# Substitutions in a nanobody against a DUF4873 protein

The target is a DUF4873 domain-containing protein from Mycobacteriaceae.

Target sequence: MTVDETGVFDGAAELDVAGVRCPVRVRLAGHLNPIDGRYHWQGLAYGTPDELQVGKTAQLWIGNRSAAVRLVEMIPSGQLMLSGVGTPPYDLSYGEASSTEPRDPGHGQR

Starting nanobody: QVQLVESGGGLVQAEGSLRLSCLVSGDTIEDGSMGWYRQAPGKQREFVARIAFNDTTNYADSVRGRFTISKDNSKKTLYLQMGSLQPEDTAVYYCRLNSYGRYWGQGTQVTVSS

Backbone model:
Amino acid sequence: MTVDETGVFDGAAELDVAGVRCPVRVRLAGHLNPIDGRYHWQGLAYGTPDELQVGKTAQLWIGNRSAAVRLVEMIPSGQLMLSGVGTPPYDLSYGEASSTEPRDPGHGQR
Amino acid sequence: QVQLVESGGGLVQAEGSLRLSCLVSGDTIEDGSMGWYRQAPGKQREFVARIAFNDTTNYADSVRGRFTISKDNSKKTLYLQMGSLQPEDTAVYYCRLNSYGRYWGQGTQVTVSS
């Protein structure tokens, strides 16, 4: 439920659209917007149902966490563009720690 | 490359049963949404059943209670158990995988005779 070293979350999720929860894979990234002071996040969802309508709001679940997300656009390859504002349903902390020092797998043994 | 191969279609008498299989290669099915659609002659392709990664299922009203969708992640296979078959179930049945991309199988013919 955490981002990689580049700040990108790439993993399994569920989209809940009008009470129908559908498994998807998402690739998400975001930034703190200096104008409104809020975290803005966006990316792509893979494996969405054929019947989804863009322009709707859905709930995006990653593990036990969820956040509101807007279904922005279906691109030609079949992925769905998503956007959200506020706390995302994934953990942001790992990518920041990994970007400041040489990484050790956390065991310290060679 | 992703391939979906259906099997198990054929001719069956009304009130009979049939089990369809769909073998997926080139992708895992653990993260995807899978389903069955069907197309009768002269009609548009219609939804039959869907199974989510967490095994939650959805069925078209016309098949609820008669058909059961299931999957086996280790065998990369999707199933459709069809019971109490009627002539109106006659169609080409297509496997659908929505994962990193969207894929169709080639279809398998199911013919239910009265």
């Amino acid at each position: 439920m955490t981002v990689d070293e580049t700040g990108v979350f790439d993993g399994a999720a569920e989209l809940d659209v009008a009470g129908v929860r559908c498994p998807v894979r998402v690739r998400l990234a975001g930034h703190l917007n200096p104008i409104d002071g809020r975290y803005h996040w966006q990316g792509l969802a893979y494996g969405t149902p054929d019947e989804l309508q863009v322009g709707k709001t859905a709930q995006l679940w990653i593990g036990n966490r969820s956040a509101a997300v807007r279904l922005v656009e279906m691109i030609p390859s079949g992925q769905l563009m998503l956007s959200g504002v506020g706390t995302p349903p994934y953990d942001l902390s790992y990518g920041e720690a990994s970007s400041t020092e040489p990484r050790d797998p956390g065991h310290g043994q060679r | 490359q992703v391939q979906l191969v259906e099997s198990g279609g054929g001719l069956v008498q009304a009130e009979g049963s049939l089990r369809l299989s769909c073998l997926v290669s080139g992708d895992t099915i653990e993260d995807g949404s899978m389903g069955w659609y069907r197309q009768a002659p002269g009609k548009q392709r219609e939804f039959v059943a869907r199974i989510a990664f967490n095994d939650t299922t959805n069925y078209a009203d016309s098949v609820r209670g008669r058909f059961t969708i299931s999957k086996d992640n280790s065998k990369k296979t999707l199933y459709l158990q069809m019971g109490s078959l009627q002539p109106e179930d006659t169609a080409v049945y297509y496997c659908r995988l929505n994962s990193y991309g969207r894929y169709w199988g080639q279809g398998t013919q199911v013919t239910v005779s009265s």

Residues are numbered sequentially along each chain, not by an antibody scheme. All structures and binding outcomes here are computed, and none has been measured.

The nanobody's CDR3 lies along target Y46 to D50 and reaches G78. Binder R96 and R102 pair with target D50, and binder R50 with target E51, while framework Y37 hydrogen-bonds to both acids. In CDR2, A52 and F53 rest on target P23. Each variant is built on and compared with the best design so far, called the template.

## N98→H

Problem: In CDR3, N98 packs against target G47 and hydrogen-bonds to the T48 backbone. Is N98→H expected to increase affinity?

Solution: No; a large decrease is expected. No reliable pose emerges. A histidine ring may fit poorly so near the target's backbone.

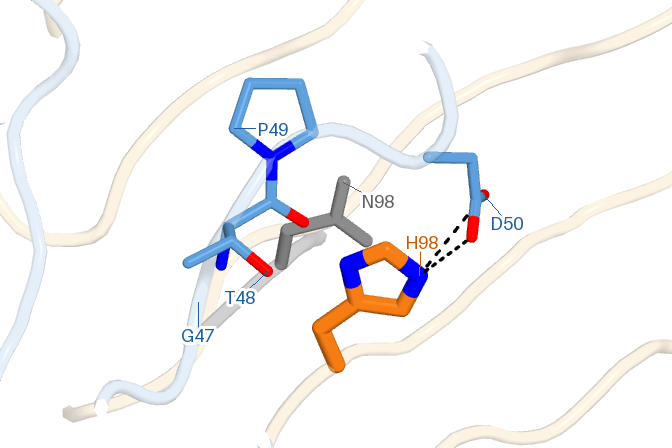
N98→H beside target G47 to D50, with the old side chain gray, the new one orange and target residues blue. Dashes in these pictures mark polar contacts in a single prediction; the discussion ignores those that don't recur across predictions.

## N98→G

Problem: Glycine removes the same side chain from beside target G47 and T48. Is the N98→G variant predicted to bind more strongly?

Solution: No, it appears to bind far more weakly, again without a dependable pose. Since larger and smaller residues both lose, asparagine's particular shape and hydrogen bonding probably matter.

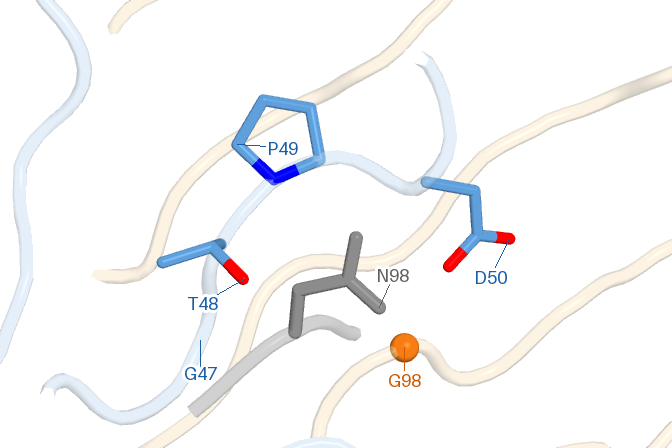
N98→G beside target G47 to D50.

## R50→I

Problem: R50, in CDR2, forms a salt bridge with target E51. Is R50→I a predicted upgrade?

Solution: No, it is a steep downgrade, and the binder's placement is uncertain. The likely cost is the salt bridge, which isoleucine cannot make.

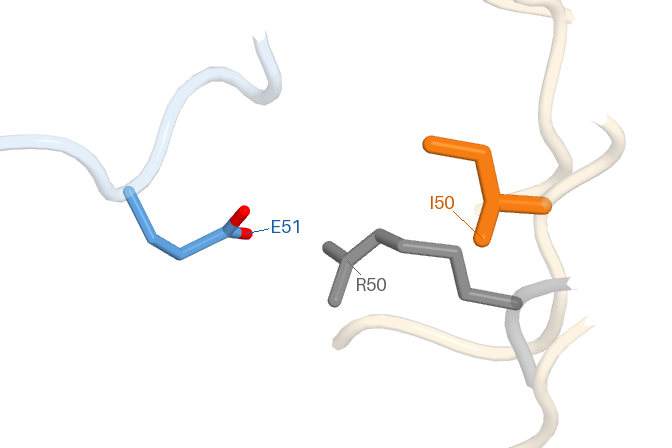
R50→I near target E51.

## D31→A + Y100→R

Problem: D31, in CDR1, has no consistent target contact, while Y100, in CDR3, packs against target Y46. How does D31→A + Y100→R affect the predicted favourability of binding?

Solution: It goes up, and this variant becomes the template. R100 still packs on Y46, now hydrogen-bonds to it, and bonds to target Q79 through its own backbone. A31 grazes target R25 and Y46, and binder F53 gains contact with R25. Arginine's long, polar side chain plausibly helps, but neither substitution is tested alone.

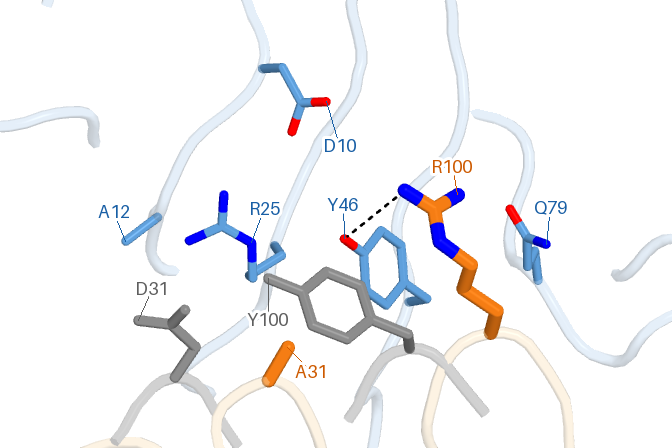
D31→A + Y100→R with target D10, A12, R25, Y46 and Q79.

## A52→G

Problem: A52, in CDR2, rests on target P23. Is A52→G expected to increase affinity?

Solution: No; a decrease is expected. G52 loses P23 and binder F53 loses target R25, though binder S99 regains a backbone bond to target G47. The methyl group probably helps seat CDR2 against the proline ring.

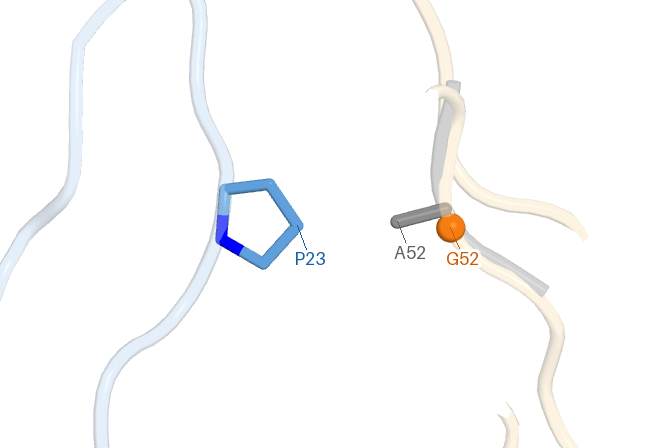
A52→G next to target P23.

## S99→T + R102→Y

Problem: In CDR3, S99 skims target Y46 and G47. R102 pairs with target D50, hydrogen-bonds to T48 and G78, and packs against M74 and G78. Should S99→T + R102→Y bind more strongly?

Solution: No, it is predicted to bind far more weakly, with no trustworthy pose. Losing arginine's charge is a plausible cause, but threonine may contribute.

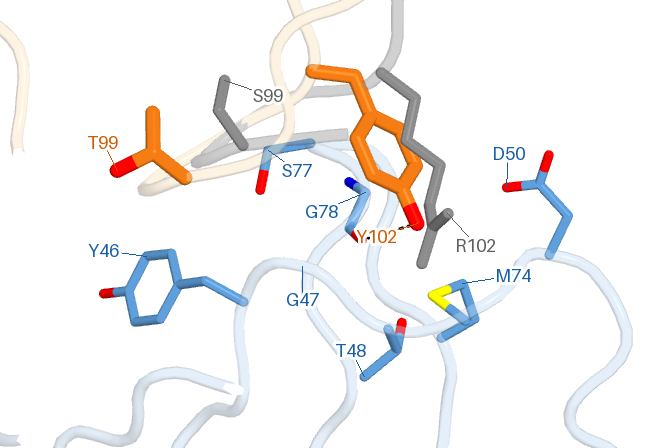
S99→T + R102→Y among target Y46, G47, T48, D50, M74, S77 and G78.

## R50→L + S99→V

Problem: Binder R50 now packs on target P49 besides pairing with E51, and S99 lightly contacts target Y46 and G47. Is R50→L + S99→V an upgrade for binding?

Solution: No, a major downgrade is predicted, and the pose is unresolved. Losing the salt bridge could suffice, so valine's effect is unknown.

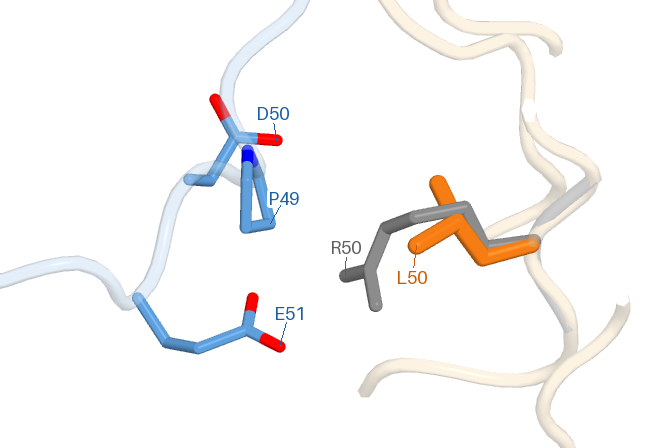
R50→L near target P49, D50 and E51, with the variant overlaid on the template's pose.

## S33→L

Problem: S33, in CDR1, packs against target G47. How does S33→L affect the computed favourability of binding?

Solution: It rises, and L33 joins the template. Leucine keeps G47 and reaches target P49, while binder T56 meets target P23. Glycine and proline offer a largely nonpolar surface, which leucine probably covers better than serine.

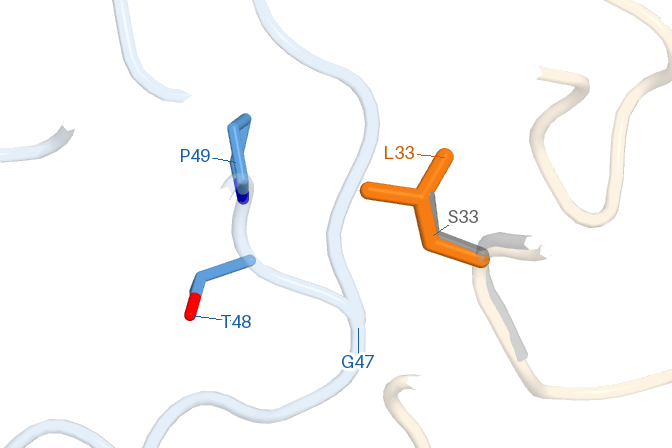
S33→L against target G47, T48 and P49.

## R102→K

Problem: Binder R102 contacts target T48, D50, M74 and G78. Is R102→K expected to increase affinity?

Solution: No; little change is expected, so R102 stays. Lysine keeps the D50 salt bridge and G78 packing but gives up the hydrogen bonds and M74, and binder R50 loses target P49. This suggests that charge matters more here than those extra contacts.

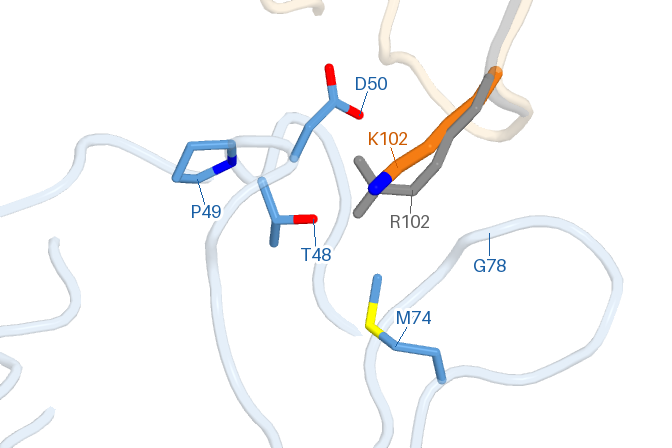
R102→K with target T48, P49, D50, M74 and G78.

## R50→L

Problem: Binder R50 lies against target P49 and pairs with E51. Is R50→L on its own predicted to bind more strongly?

Solution: No, it appears far weaker. L50 holds no lasting contact, and binder T56 leaves target P23. A hydrophobic side chain apparently cannot replace the charge pair, even beside a proline.

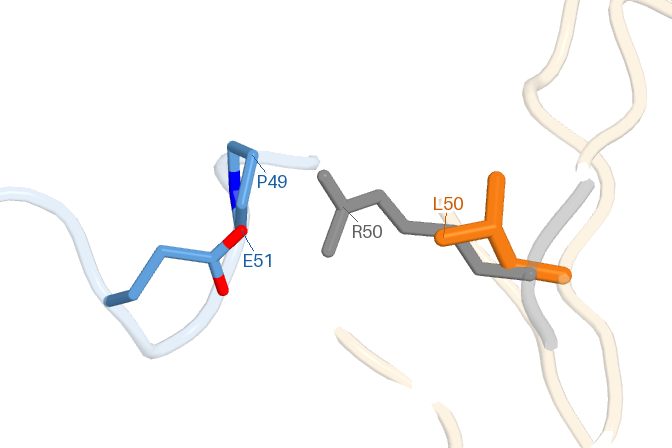
R50→L near target P49 and E51.

## R50→E + R100→K

Problem: Binder R50 contacts target P49 and E51, while R100 engages target Y46 and Q79. Is R50→E + R100→K a predicted upgrade?

Solution: No, it is a downgrade. E50 makes no stable contact and may be repelled by E51. K100 packs on Y46 and Q79 and keeps the backbone bond, but loses the hydrogen bond to Y46. The contacts do not explain why this drop is milder than with leucine at 50.

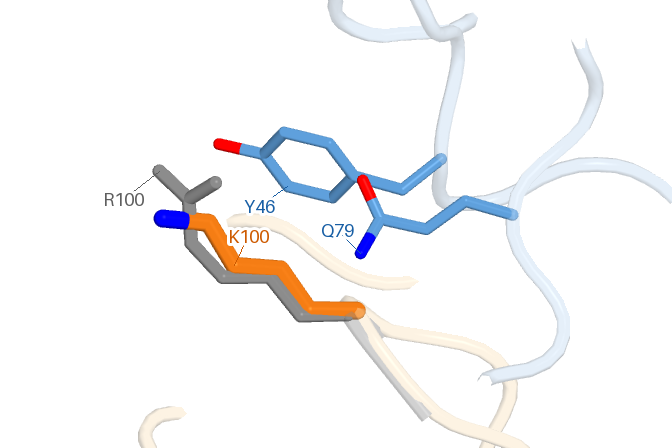
R100→K beside target Y46 and Q79.

## A31→K + R50→V

Problem: Binder A31 grazes target R25 and Y46, and R50 contacts target P49 and E51. What does A31→K + R50→V do to the modelled favourability of binding?

Solution: It falls sharply, leaving no credible pose. Valine cannot pair with E51, and lysine may repel R25, but the effects cannot be separated.

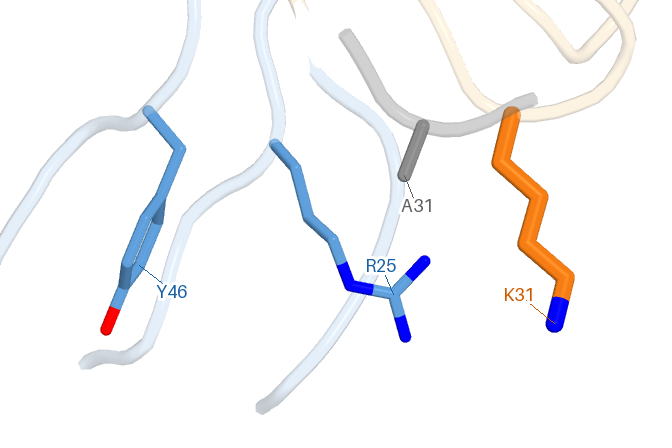
A31→K near target R25 and Y46.

## R102→Y

Problem: Binder R102 pairs with target D50 and touches T48, M74 and G78. Is R102→Y alone expected to increase affinity?

Solution: No; a large decrease is expected. Tyrosine retains only the G78 packing. Since lysine also loses the hydrogen bonds yet holds level, the missing salt bridge is the likelier cause, perhaps with the ring's bulk.

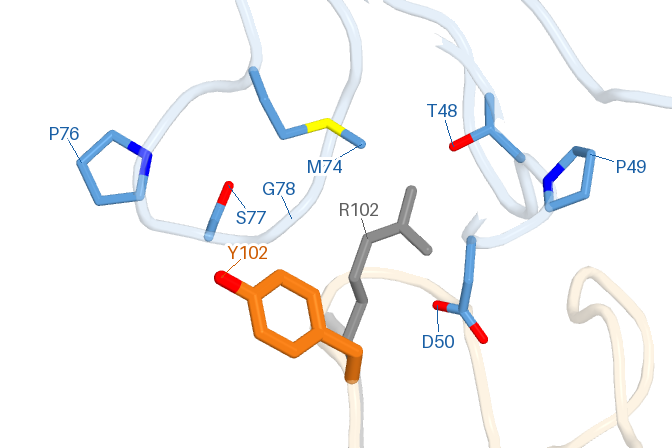
R102→Y with target T48, P49, D50, M74 and P76 to G78.

## R100→E + G101→A

Problem: In CDR3, R100 bonds to target Y46 and Q79, and G101 brushes target S77. Is the R100→E + G101→A variant predicted to bind more strongly?

Solution: No, it appears much weaker. E100 only skims Y46, S77 and Q79, and A101 still brushes S77, although binder Y37 gains a hydrogen bond to target E51. Glutamate may suit this acidic target poorly, or the loop may need glycine's flexibility.

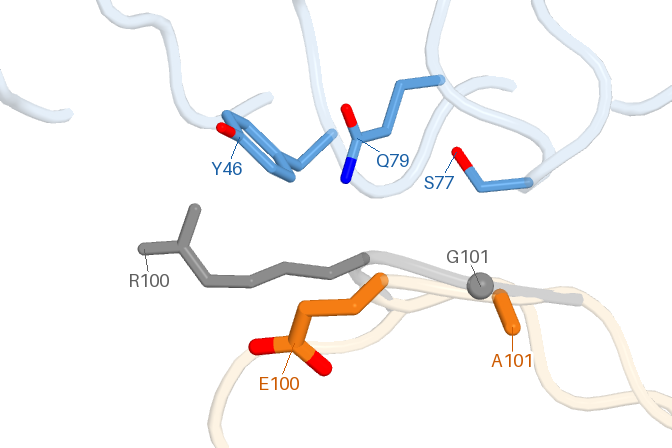
R100→E + G101→A beside target Y46, S77 and Q79.

## A31→P + L33→Y

Problem: Binder A31 lightly touches target R25 and Y46, and L33 covers target G47 and P49. Is A31→P + L33→Y a predicted upgrade?

Solution: No, it is a large downgrade. P31 packs on R25, Y33 spreads across target P23 and G47 to P49, and binder S99 regains its G47 backbone bond. However, binder F53 loses target A12 and R25, and T56 loses P23. The bulky ring or the rigid proline may displace CDR2.

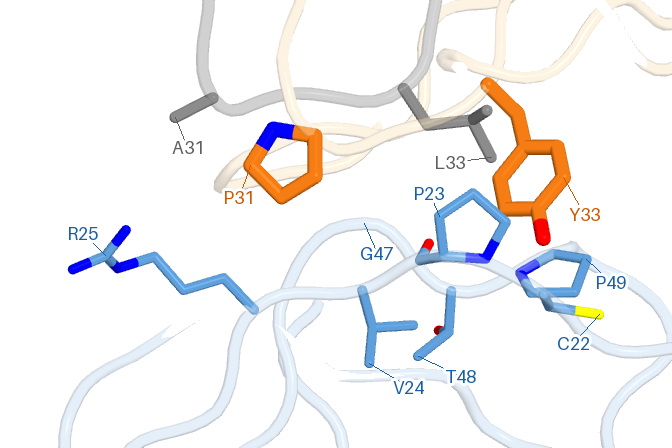
A31→P + L33→Y with target C22 to R25 and G47 to P49.

## A31→D + M34→V

Problem: In CDR1, A31 grazes target R25 and Y46, and M34 has no regular target contact. How does A31→D + M34→V affect the predicted favourability of binding?

Solution: It goes up, and both substitutions are kept. The restored D31 packs against R25, binder R100 packs on target Q79, and V34 stays off the interface. Aspartate may complement R25's charge, though no salt bridge appears, and valine may adjust the loop from within. Neither can be credited alone.

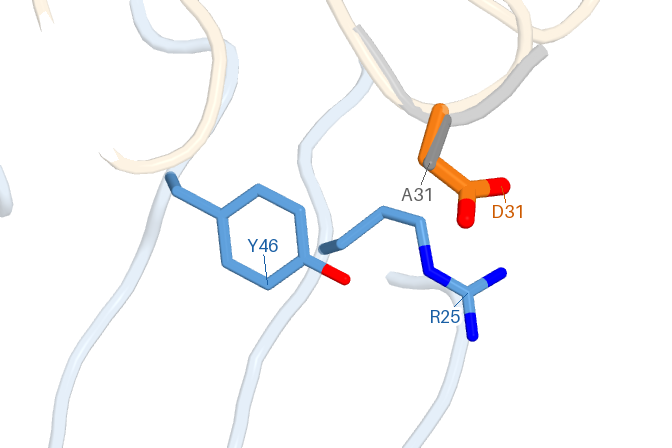
A31→D near target R25 and Y46.

## The resulting design

The best design carries S33→L + M34→V + Y100→R. Its modelled interface is confident, and it is predicted to bind far better than the start.

Final sequence: QVQLVESGGGLVQAEGSLRLSCLVSGDTIEDGLVGWYRQAPGKQREFVARIAFNDTTNYADSVRGRFTISKDNSKKTLYLQMGSLQPEDTAVYYCRLNSRGRYWGQGTQVTVSS

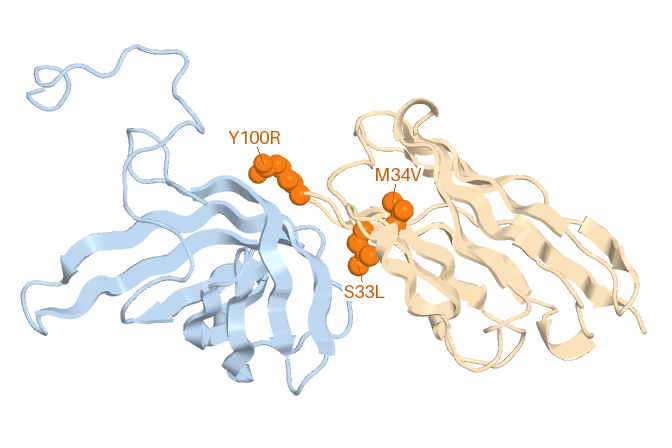
The whole final complex, with the target pale blue, the binder pale orange and side chains that differ from the start as orange spheres.

## What this target wants

The predictions favor positive charges facing the target's acidic loop: arginine at binder 50 for E51, and arginine or lysine at 102 for D50. Binder R96 and Y37 also contact D50 but are never varied. Asparagine is preferred at 98, beside the target's T48 backbone.

Around this polar core, they favor leucine at binder 33 over target G47 and P49, and alanine at 52 on target P23, with the untested F53 covering the neighbouring strands. Arginine at 100, against target Y46 and Q79, and aspartate at 31 with valine at 34 are supported only by paired substitutions.

They argue against hydrophobic residues at 50, tyrosine at 102, histidine or glycine at 98, and glycine at 52. The pairs E50 with K100, E100 with A101, and P31 with Y33 are also best avoided.